# Designing a minibinder against a PRD domain-containing protein

The target is a PRD domain-containing protein from Paraclostridium.

Target sequence: MDIRLATLHQAGIIDKQTLLYLRNIVIKLKGIGIEENSDDMQRMITHFAMAISRQQKCEVAYEMEDFLYEEVKKDKYYKESLRLWEDIQIDIPIEFSENEKKFMILHLCTLINNK

Starting minibinder: SRRLDRLLERFLRRLREGVEELRELLSSGNGDGNITAQEVFEVAFEIIAAIDEFAAAYRLLSRRSQ

Folding the sequences together gives this model.
């Protein structure tokens, strides 16, 4: 996990503040029982890093397919994922668009299911 | 399912686009290496992100068949 984040920072994709923030998020998620080295954690953290970078550059992401978000809203862990996102976003140094939030919720649903 | 086929087609399109962009960067990268290196990493992580989004969507949709 930390090697991935360090690589993104060394490549100039994320800044130091974002690196430190994401390291703290990994620690927080580990503290609630989510495996730090799981494939789902790696996927979520990588996406989160790229999303923060896009928001800092005022870039837009691909739109999530409407049918996919409808399935996300039906997921067993959707409400828990929303609650976890609200917890995570308190310390984010930027505002997230609704589209980026949808992708975060997708990743959180898969992450929580596997903990 | 037809929903999974749609996601797969979008994923394959994004993957093809990323590979073509990387190929263009490598073909034109005979100049200053510093700018090219950062651009290569950015495209590589965009490709990784596309793979990761498909994997997350696939896992979520597959659970509904259980």
């Amino acid at each position: 996990m930390d090697i991935r984040l360090a690589t993104l920072h060394q490549a100039g994709i994320i800044d130091k503040q974002t690196l430190l923030y994401l390291r703290n998020i990994v620690i927080k998620l580990k503290g609630i029982g989510i495996e730090e080295n799981s494939d789902d954690m790696q996927r979520m953290i990588t996406h989160f890093a790229m999303a923060i970078s896009r928001q800092q550059k005022c870039e837009v992401a691909y739109e999530m397919e409407d049918f996919l978000y409808e399935e996300v809203k039906k997921d067993k862990y959707y409400k828990e994922s929303l609650r976890l996102w609200e917890d995570i976003q308190i310390d984010i140094p930027i505002e997230f668009s609704e589209n980026e939030k949808k992708f975060m919720i997708l990743h959180l649903c898969t992450l929580i299911n596997n903990k | 399912s037809r929903r999974l086929d749609r996601l797969l087609e979008r994923f394959l399109r994004r993957l093809r686009e990323g590979v073509e962009e990387l190929r263009e960067l490598l073909s034109s990268g005979n100049g200053d290496g510093n700018i090219t290196a950062q651009e290569v990493f950015e495209v590589a992580f965009e490709i990784i992100a596309a793979i990761d989004e498909f994997a997350a969507a696939y896992r979520l949709l597959s659970r509904r068949s259980q």

All structures and effects on binding described here are a model's predictions, not measurements.

## Contacts along both helices

The first variant, Q38T, is about as likely to bind as the starting design, by the model. On the binder's second helix, Gln38 only grazes the target's Ala11 and Gly12. Threonine hydrogen-bonds to the Ala11 backbone and rests against Gly12, but these contacts bring no clear benefit, and the starting sequence remains the working design.

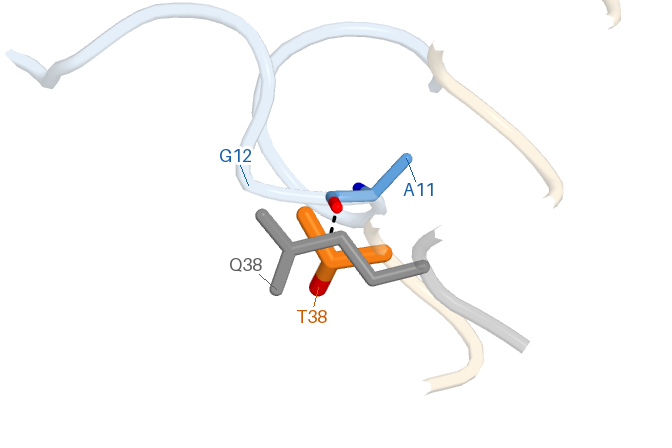
Q38T beside target Ala11 and Gly12, with the old side chain in gray, the new one in orange and target residues in blue. In every panel, a dashed line is a polar contact in that particular model; only those that persist from model to model count as bonds in the text.

E53K/A57I is a poorer predicted binder and is dropped. On the second helix, Glu53 hydrogen-bonds to target His47 and lies against Phe103, while the binder's Ala57 meets target Leu68. The model cannot place the variant confidently, so the charge reversal, the added bulk or both could be responsible.

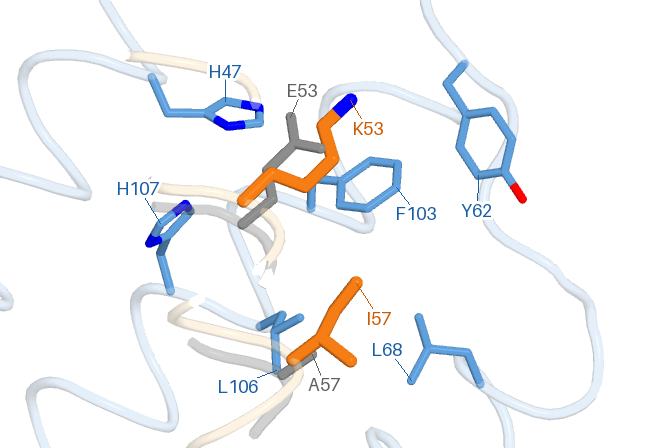
E53K/A57I near target His47, Leu68, Phe103 and His107.

E17F/F45A leaves predicted binding about unchanged and is not kept. On the first helix, phenylalanine gives up Glu17's hydrogen bond to target Tyr62. On the second, Phe45 spreads across target Arg4, Leu8, Ile13, Thr46 and Met50, whereas alanine reaches only Met50. The contacts do not explain why these losses cost so little.

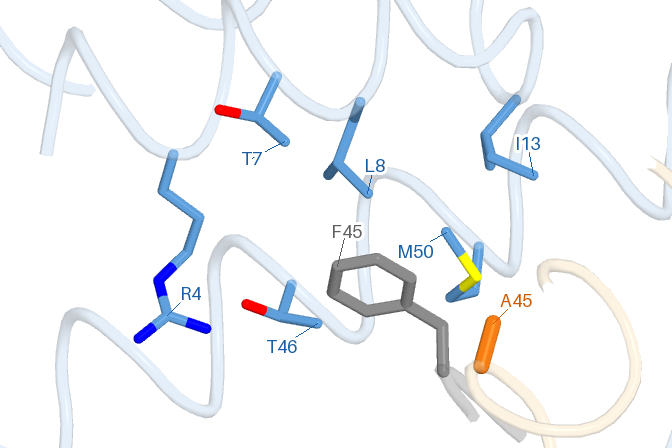
F45A among target Arg4, Leu8, Ile13, Thr46 and Met50.

With D52Q/L61H, the design is less likely to bind, by the model. The swaps remove the charge that pairs binder Asp52 with target Arg43, and put a polar ring where binder Leu61 meets target Leu68 and Glu71. No reliable arrangement emerges to show which matters, and both are discarded.

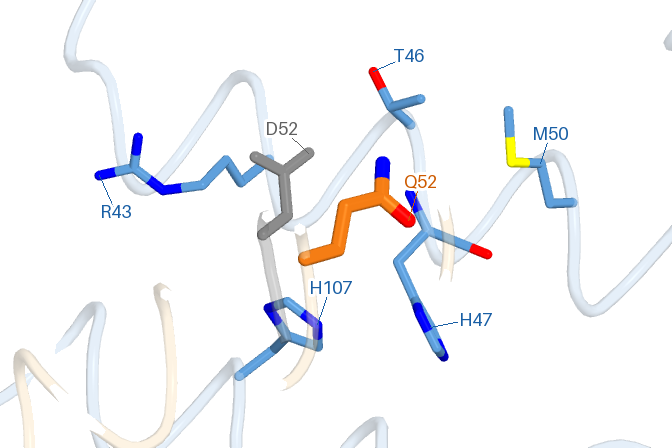
D52Q near target Arg43, Thr46 and His47.

R10Q/R63E is neither a better nor a poorer predicted binder. The first helix loses Arg10's salt bridge to target Glu65 and its hydrogen bond to the target's Glu63 backbone. Near the binder's C-terminus, Arg63's salt bridge to target Asp75 gives way to a hydrogen bond with target Asn113. Both salt bridges seem dispensable, though the working design stays as it is.

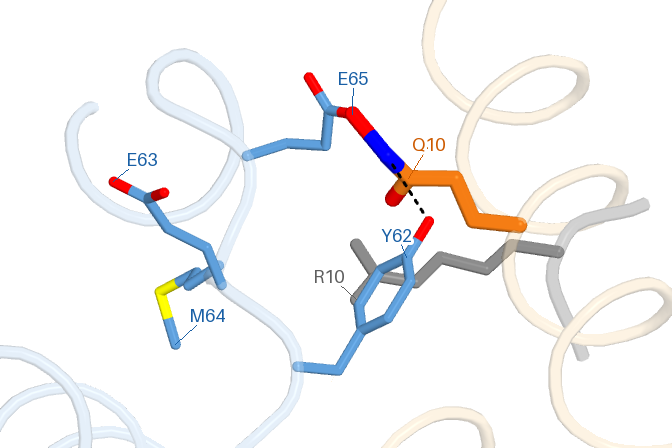
R10Q beside target Glu63 and Glu65.

F45V/D52L makes a poorer predicted binder and is set aside. Valine shrinks the side chain facing target Leu8 and Met50, and leucine cannot form a salt bridge with target Arg43. The complex is too uncertain for its contacts to be read.

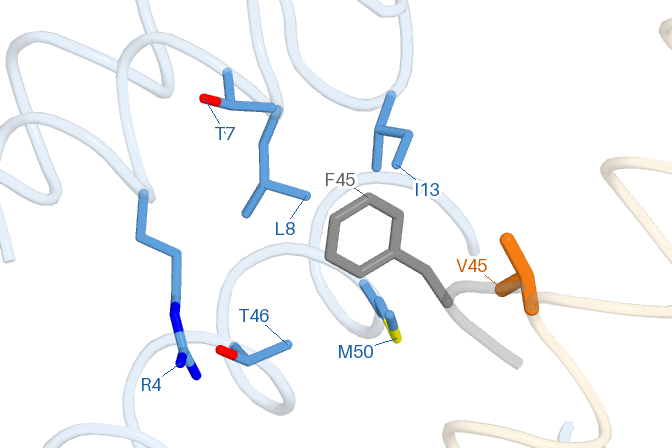
F45V among target Leu8, Ile13, Thr46 and Met50.

R10L/E42T is more likely to bind, by the model, and becomes the working design. Leu10 trades arginine's polar bonds for packing against target Glu65 and Phe67. On the second helix, Thr42 gives up glutamate's salt bridge to target Lys57 and its packing against Ile13. A nonpolar side chain on the Phe67 ring is a plausible source of the gain, but the pair cannot be separated here.

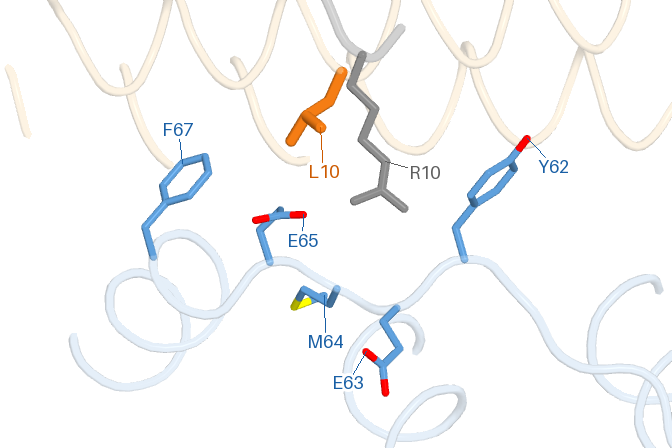
R10L near target Glu63, Glu65 and Phe67.

## Around the target's His47 and Phe67

A50V gives a poorer predicted binder, so alanine stays. Neither side chain makes a lasting contact with the target, leaving the result unexplained by the interface. Valine's weaker preference for helices might unsettle the binder's second helix.

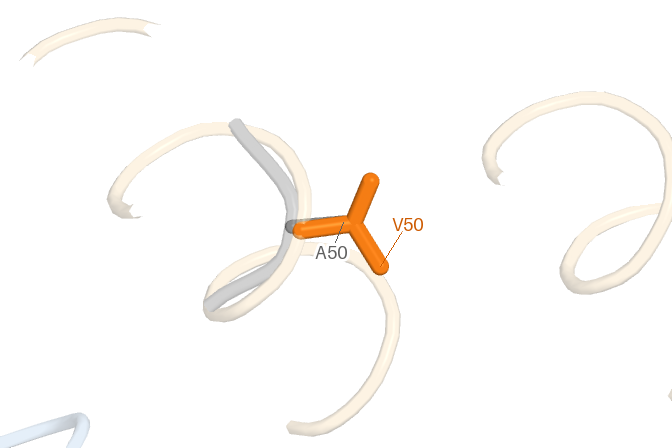
A50V, with no target residue close enough to be drawn.

The variant R3W/L10R is less likely to bind, by the model, and is not kept. At the start of the first helix, tryptophan retains Arg3's contact with target Phe67 but loses the salt bridge to Glu71. The restored binder Arg10 hydrogen-bonds to the target's Glu63 backbone without leucine's packing on Glu65 and Phe67. This fits a preference for leucine, although tryptophan may share the blame.

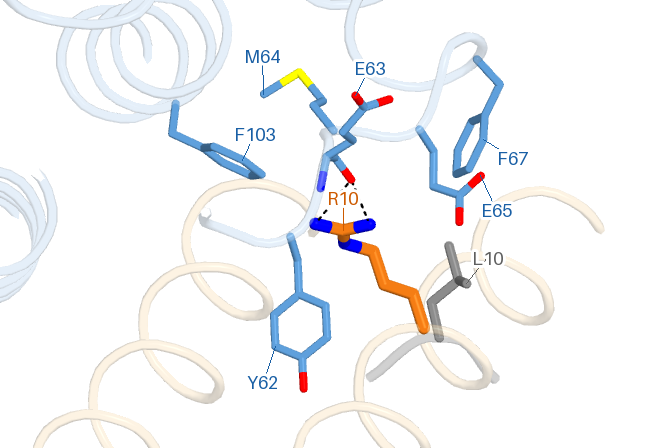
L10R near target Glu63, Glu65 and Phe67.

A49V/E53D is a far better predicted binder and takes over as the working design. In the middle of the second helix, Ala49 makes no steady contact, whereas valine nestles against target Thr46, His47 and Met50. Binder Glu53, which by now only lies against target Phe103, becomes an aspartate that keeps this contact and hydrogen-bonds to target His47 and His107. Binder Glu46 also gains a salt bridge to target Arg54. Filling a gap and positioning a shorter acid could both contribute.

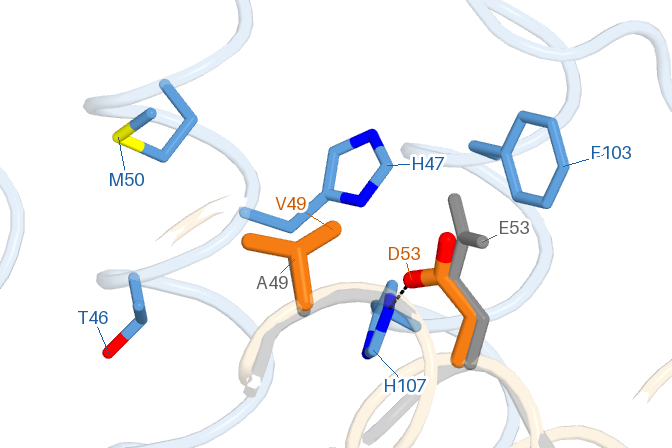
A49V/E53D among target Thr46, His47, Met50, Phe103 and His107.

R3I makes the design more likely to bind, by the model, and is carried forward. Isoleucine loses Arg3's salt bridge to target Glu71 and only brushes that residue and Phe67. Elsewhere, binder Leu7 meets target Leu68, binder Arg13 pairs with target Glu65, and the backbone of binder Ala56 hydrogen-bonds to target Thr110. The benefit may therefore come from how the helices settle, more than from isoleucine's own contacts.

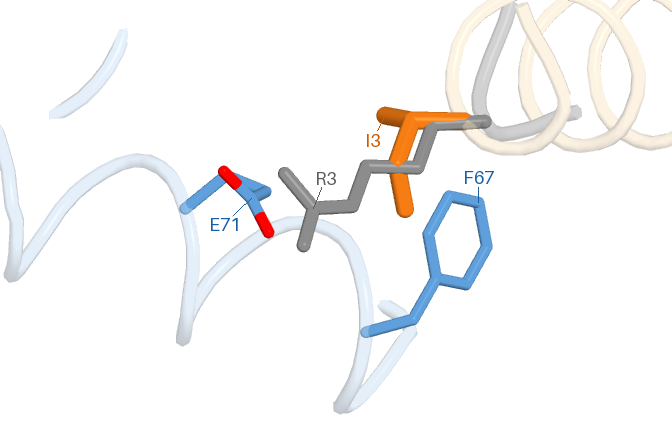
R3I beside target Phe67 and Glu71.

## The target's Tyr62 and Glu71 region

R14Y is a poorer predicted binder and is dropped. On the first helix, tyrosine preserves arginine's packing against target Tyr62 and adds a hydrogen bond to the target's Glu63 backbone. However, binder Glu46 loses its hold on target Met50 and Arg54 and approaches the like-charged Glu59. The local gain may come at the expense of the neighboring helix.

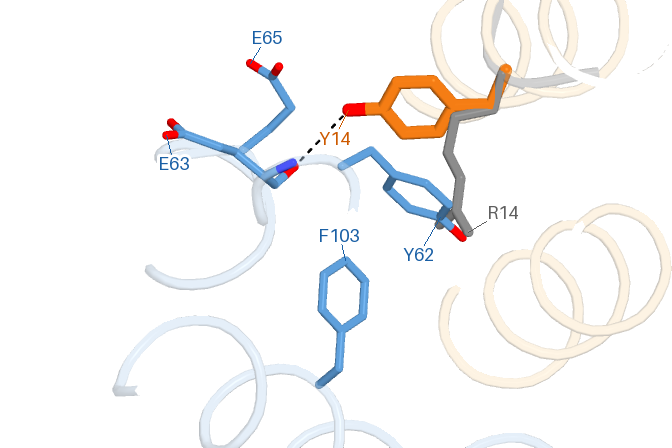
R14Y near target Tyr62, Glu63 and Glu65.

By the model, N34G/L61I is about as likely to bind as the working design, which is retained. Binder position 34 lies in a loop and makes no steady target contact with either residue. Binder Ile61 rests against target Glu71 as leucine does, consistent with a conservative swap.

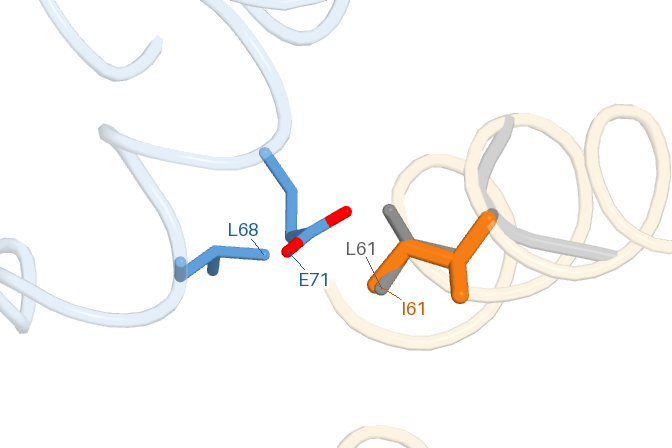
L61I beside target Leu68 and Glu71.

## The face of the second helix

Reverting position 53 alone, with D53E, gives a poorer predicted binder. Glutamate still touches target Phe103, but it hydrogen-bonds to target Tyr62 in place of His47 and His107. Since the charge is unchanged, the extra methylene probably carries the carboxylate out of register with the histidines. Aspartate thus matters in its own right, and it stays.

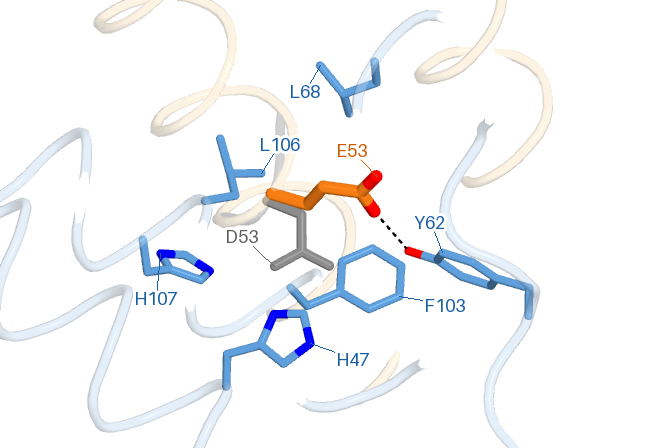
D53E among target His47, Tyr62, Phe103 and His107.

F45L/R59Y is less likely to bind, by the model, and is discarded. Leucine keeps Phe45's contacts with target Leu8 and Met50 and adds Ile13, but loses Thr7 and Thr46. Binder Arg59 forms a salt bridge with target Asp40 and a hydrogen bond with Asn114, both of which tyrosine merely skims. Those lost bonds may be the cost, since alanine at binder position 45 was tolerated in another pairing, but neither swap is isolated.

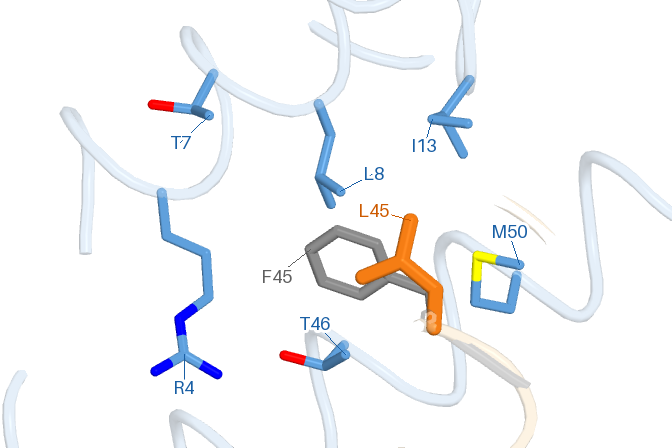
F45L among target Thr7, Leu8, Ile13, Thr46 and Met50.

Q38T, now made in the current working design, again leaves predicted binding about the same. Threonine keeps glutamine's contact with target Gly12 and adds the hydrogen bond to the target's Ala11 backbone. That bond may be too peripheral to matter, and glutamine remains.

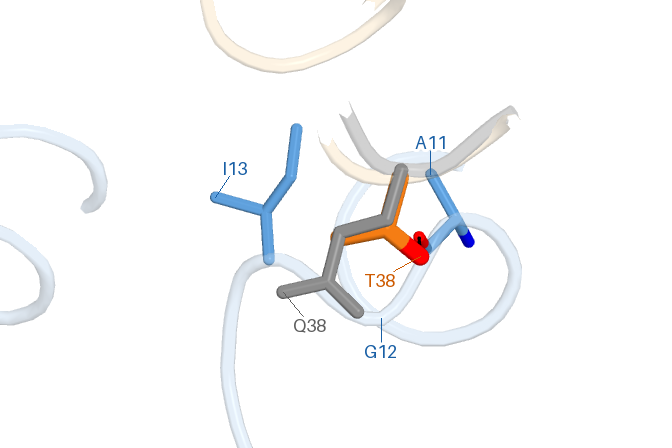
Q38T beside target Ala11, Gly12 and Ile13.

R6L/D52E yields a poorer predicted binder and is not adopted. On the first helix, Leu6 lies against target Phe67 as arginine does. Binder Glu52 keeps aspartate's current salt bridge to target Arg4 and its packing against Arg43, and also reaches Thr46. With so much preserved, the contacts offer no clear explanation.

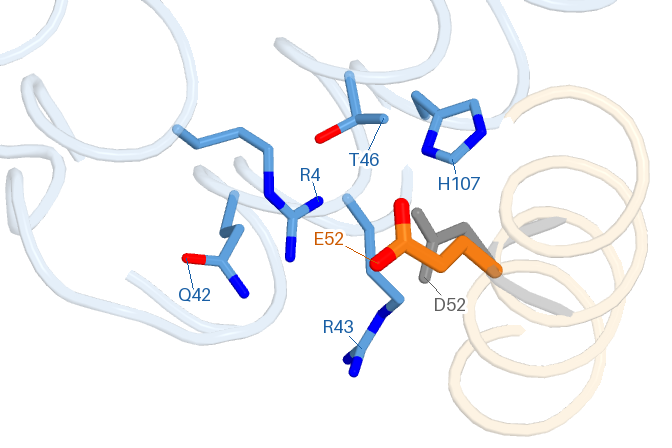
D52E near target Arg4, Arg43 and Thr46.

With V49W, the design is far less likely to bind, by the model. Tryptophan leaves valine's site against target Thr46, His47 and Met50 and lies on target Arg54 and Tyr62 instead. Binder Gln38, Phe41 and Phe45 lose contacts with target Gly12, Ala11 and Thr7, respectively. The ring is probably too large for the site and displaces the helix, so valine stays.

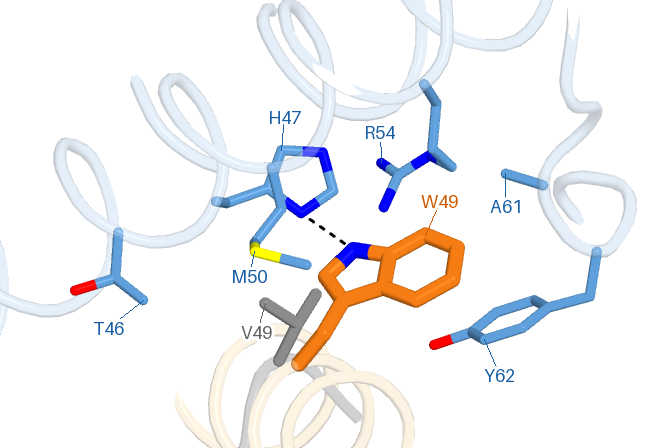
V49W near target Thr46, His47, Met50, Arg54 and Tyr62.

D52G is about as good a predicted binder as the working design and does not replace it. Glycine loses the salt bridge to target Arg4 and has only faint contact with Arg43 and His107. The acid is apparently dispensable here, so lost charge is a doubtful explanation for the earlier glutamine and leucine variants. Their added bulk or their partner swaps may matter more.

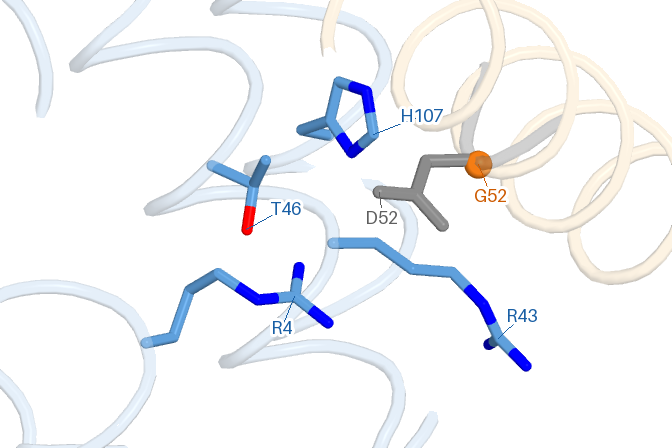
D52G near target Arg4, Arg43 and His107.

## What the target wants from a binder

The best design carries R3I/R10L/E42T/A49V/E53D. It is a far better predicted binder than the starting design, and its interface is modelled with confidence.

Final sequence: SRILDRLLELFLRRLREGVEELRELLSSGNGDGNITAQEVFTVAFEIIVAIDDFAAAYRLLSRRSQ

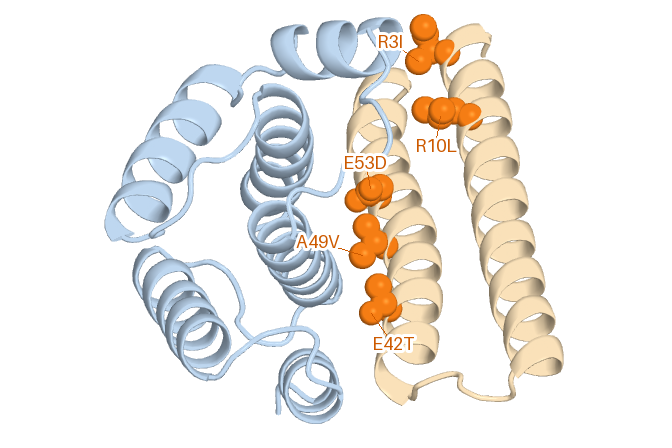
The final complex, with the target in pale blue, the binder in pale orange and side chains that differ from the start as orange spheres.

The predictions favor a close fit at the center of the binder's second helix. Position 49 suits a compact nonpolar side chain, valine, against target Thr46, His47 and Met50. Position 53 suits aspartate, whose short reach matches target His47 and His107.

On the first helix, they favor isoleucine at position 3 and, less certainly, leucine at position 10 against target Phe67, with binder Arg14 retained beside target Tyr62. Binder Phe45, on the target's Leu8 and Met50 patch, and binder Arg59, paired with target Asp40, are reasonable to keep, though neither was changed alone. Binder positions 38 and 52 tolerate threonine and glycine, respectively.

Above all, the predictions argue against a bulky ring at binder position 49, and also against a longer acid at 53, valine at 50 and tyrosine at 14. An added hydrogen bond or salt bridge at the edge appears to count for less than keeping the central side chains seated.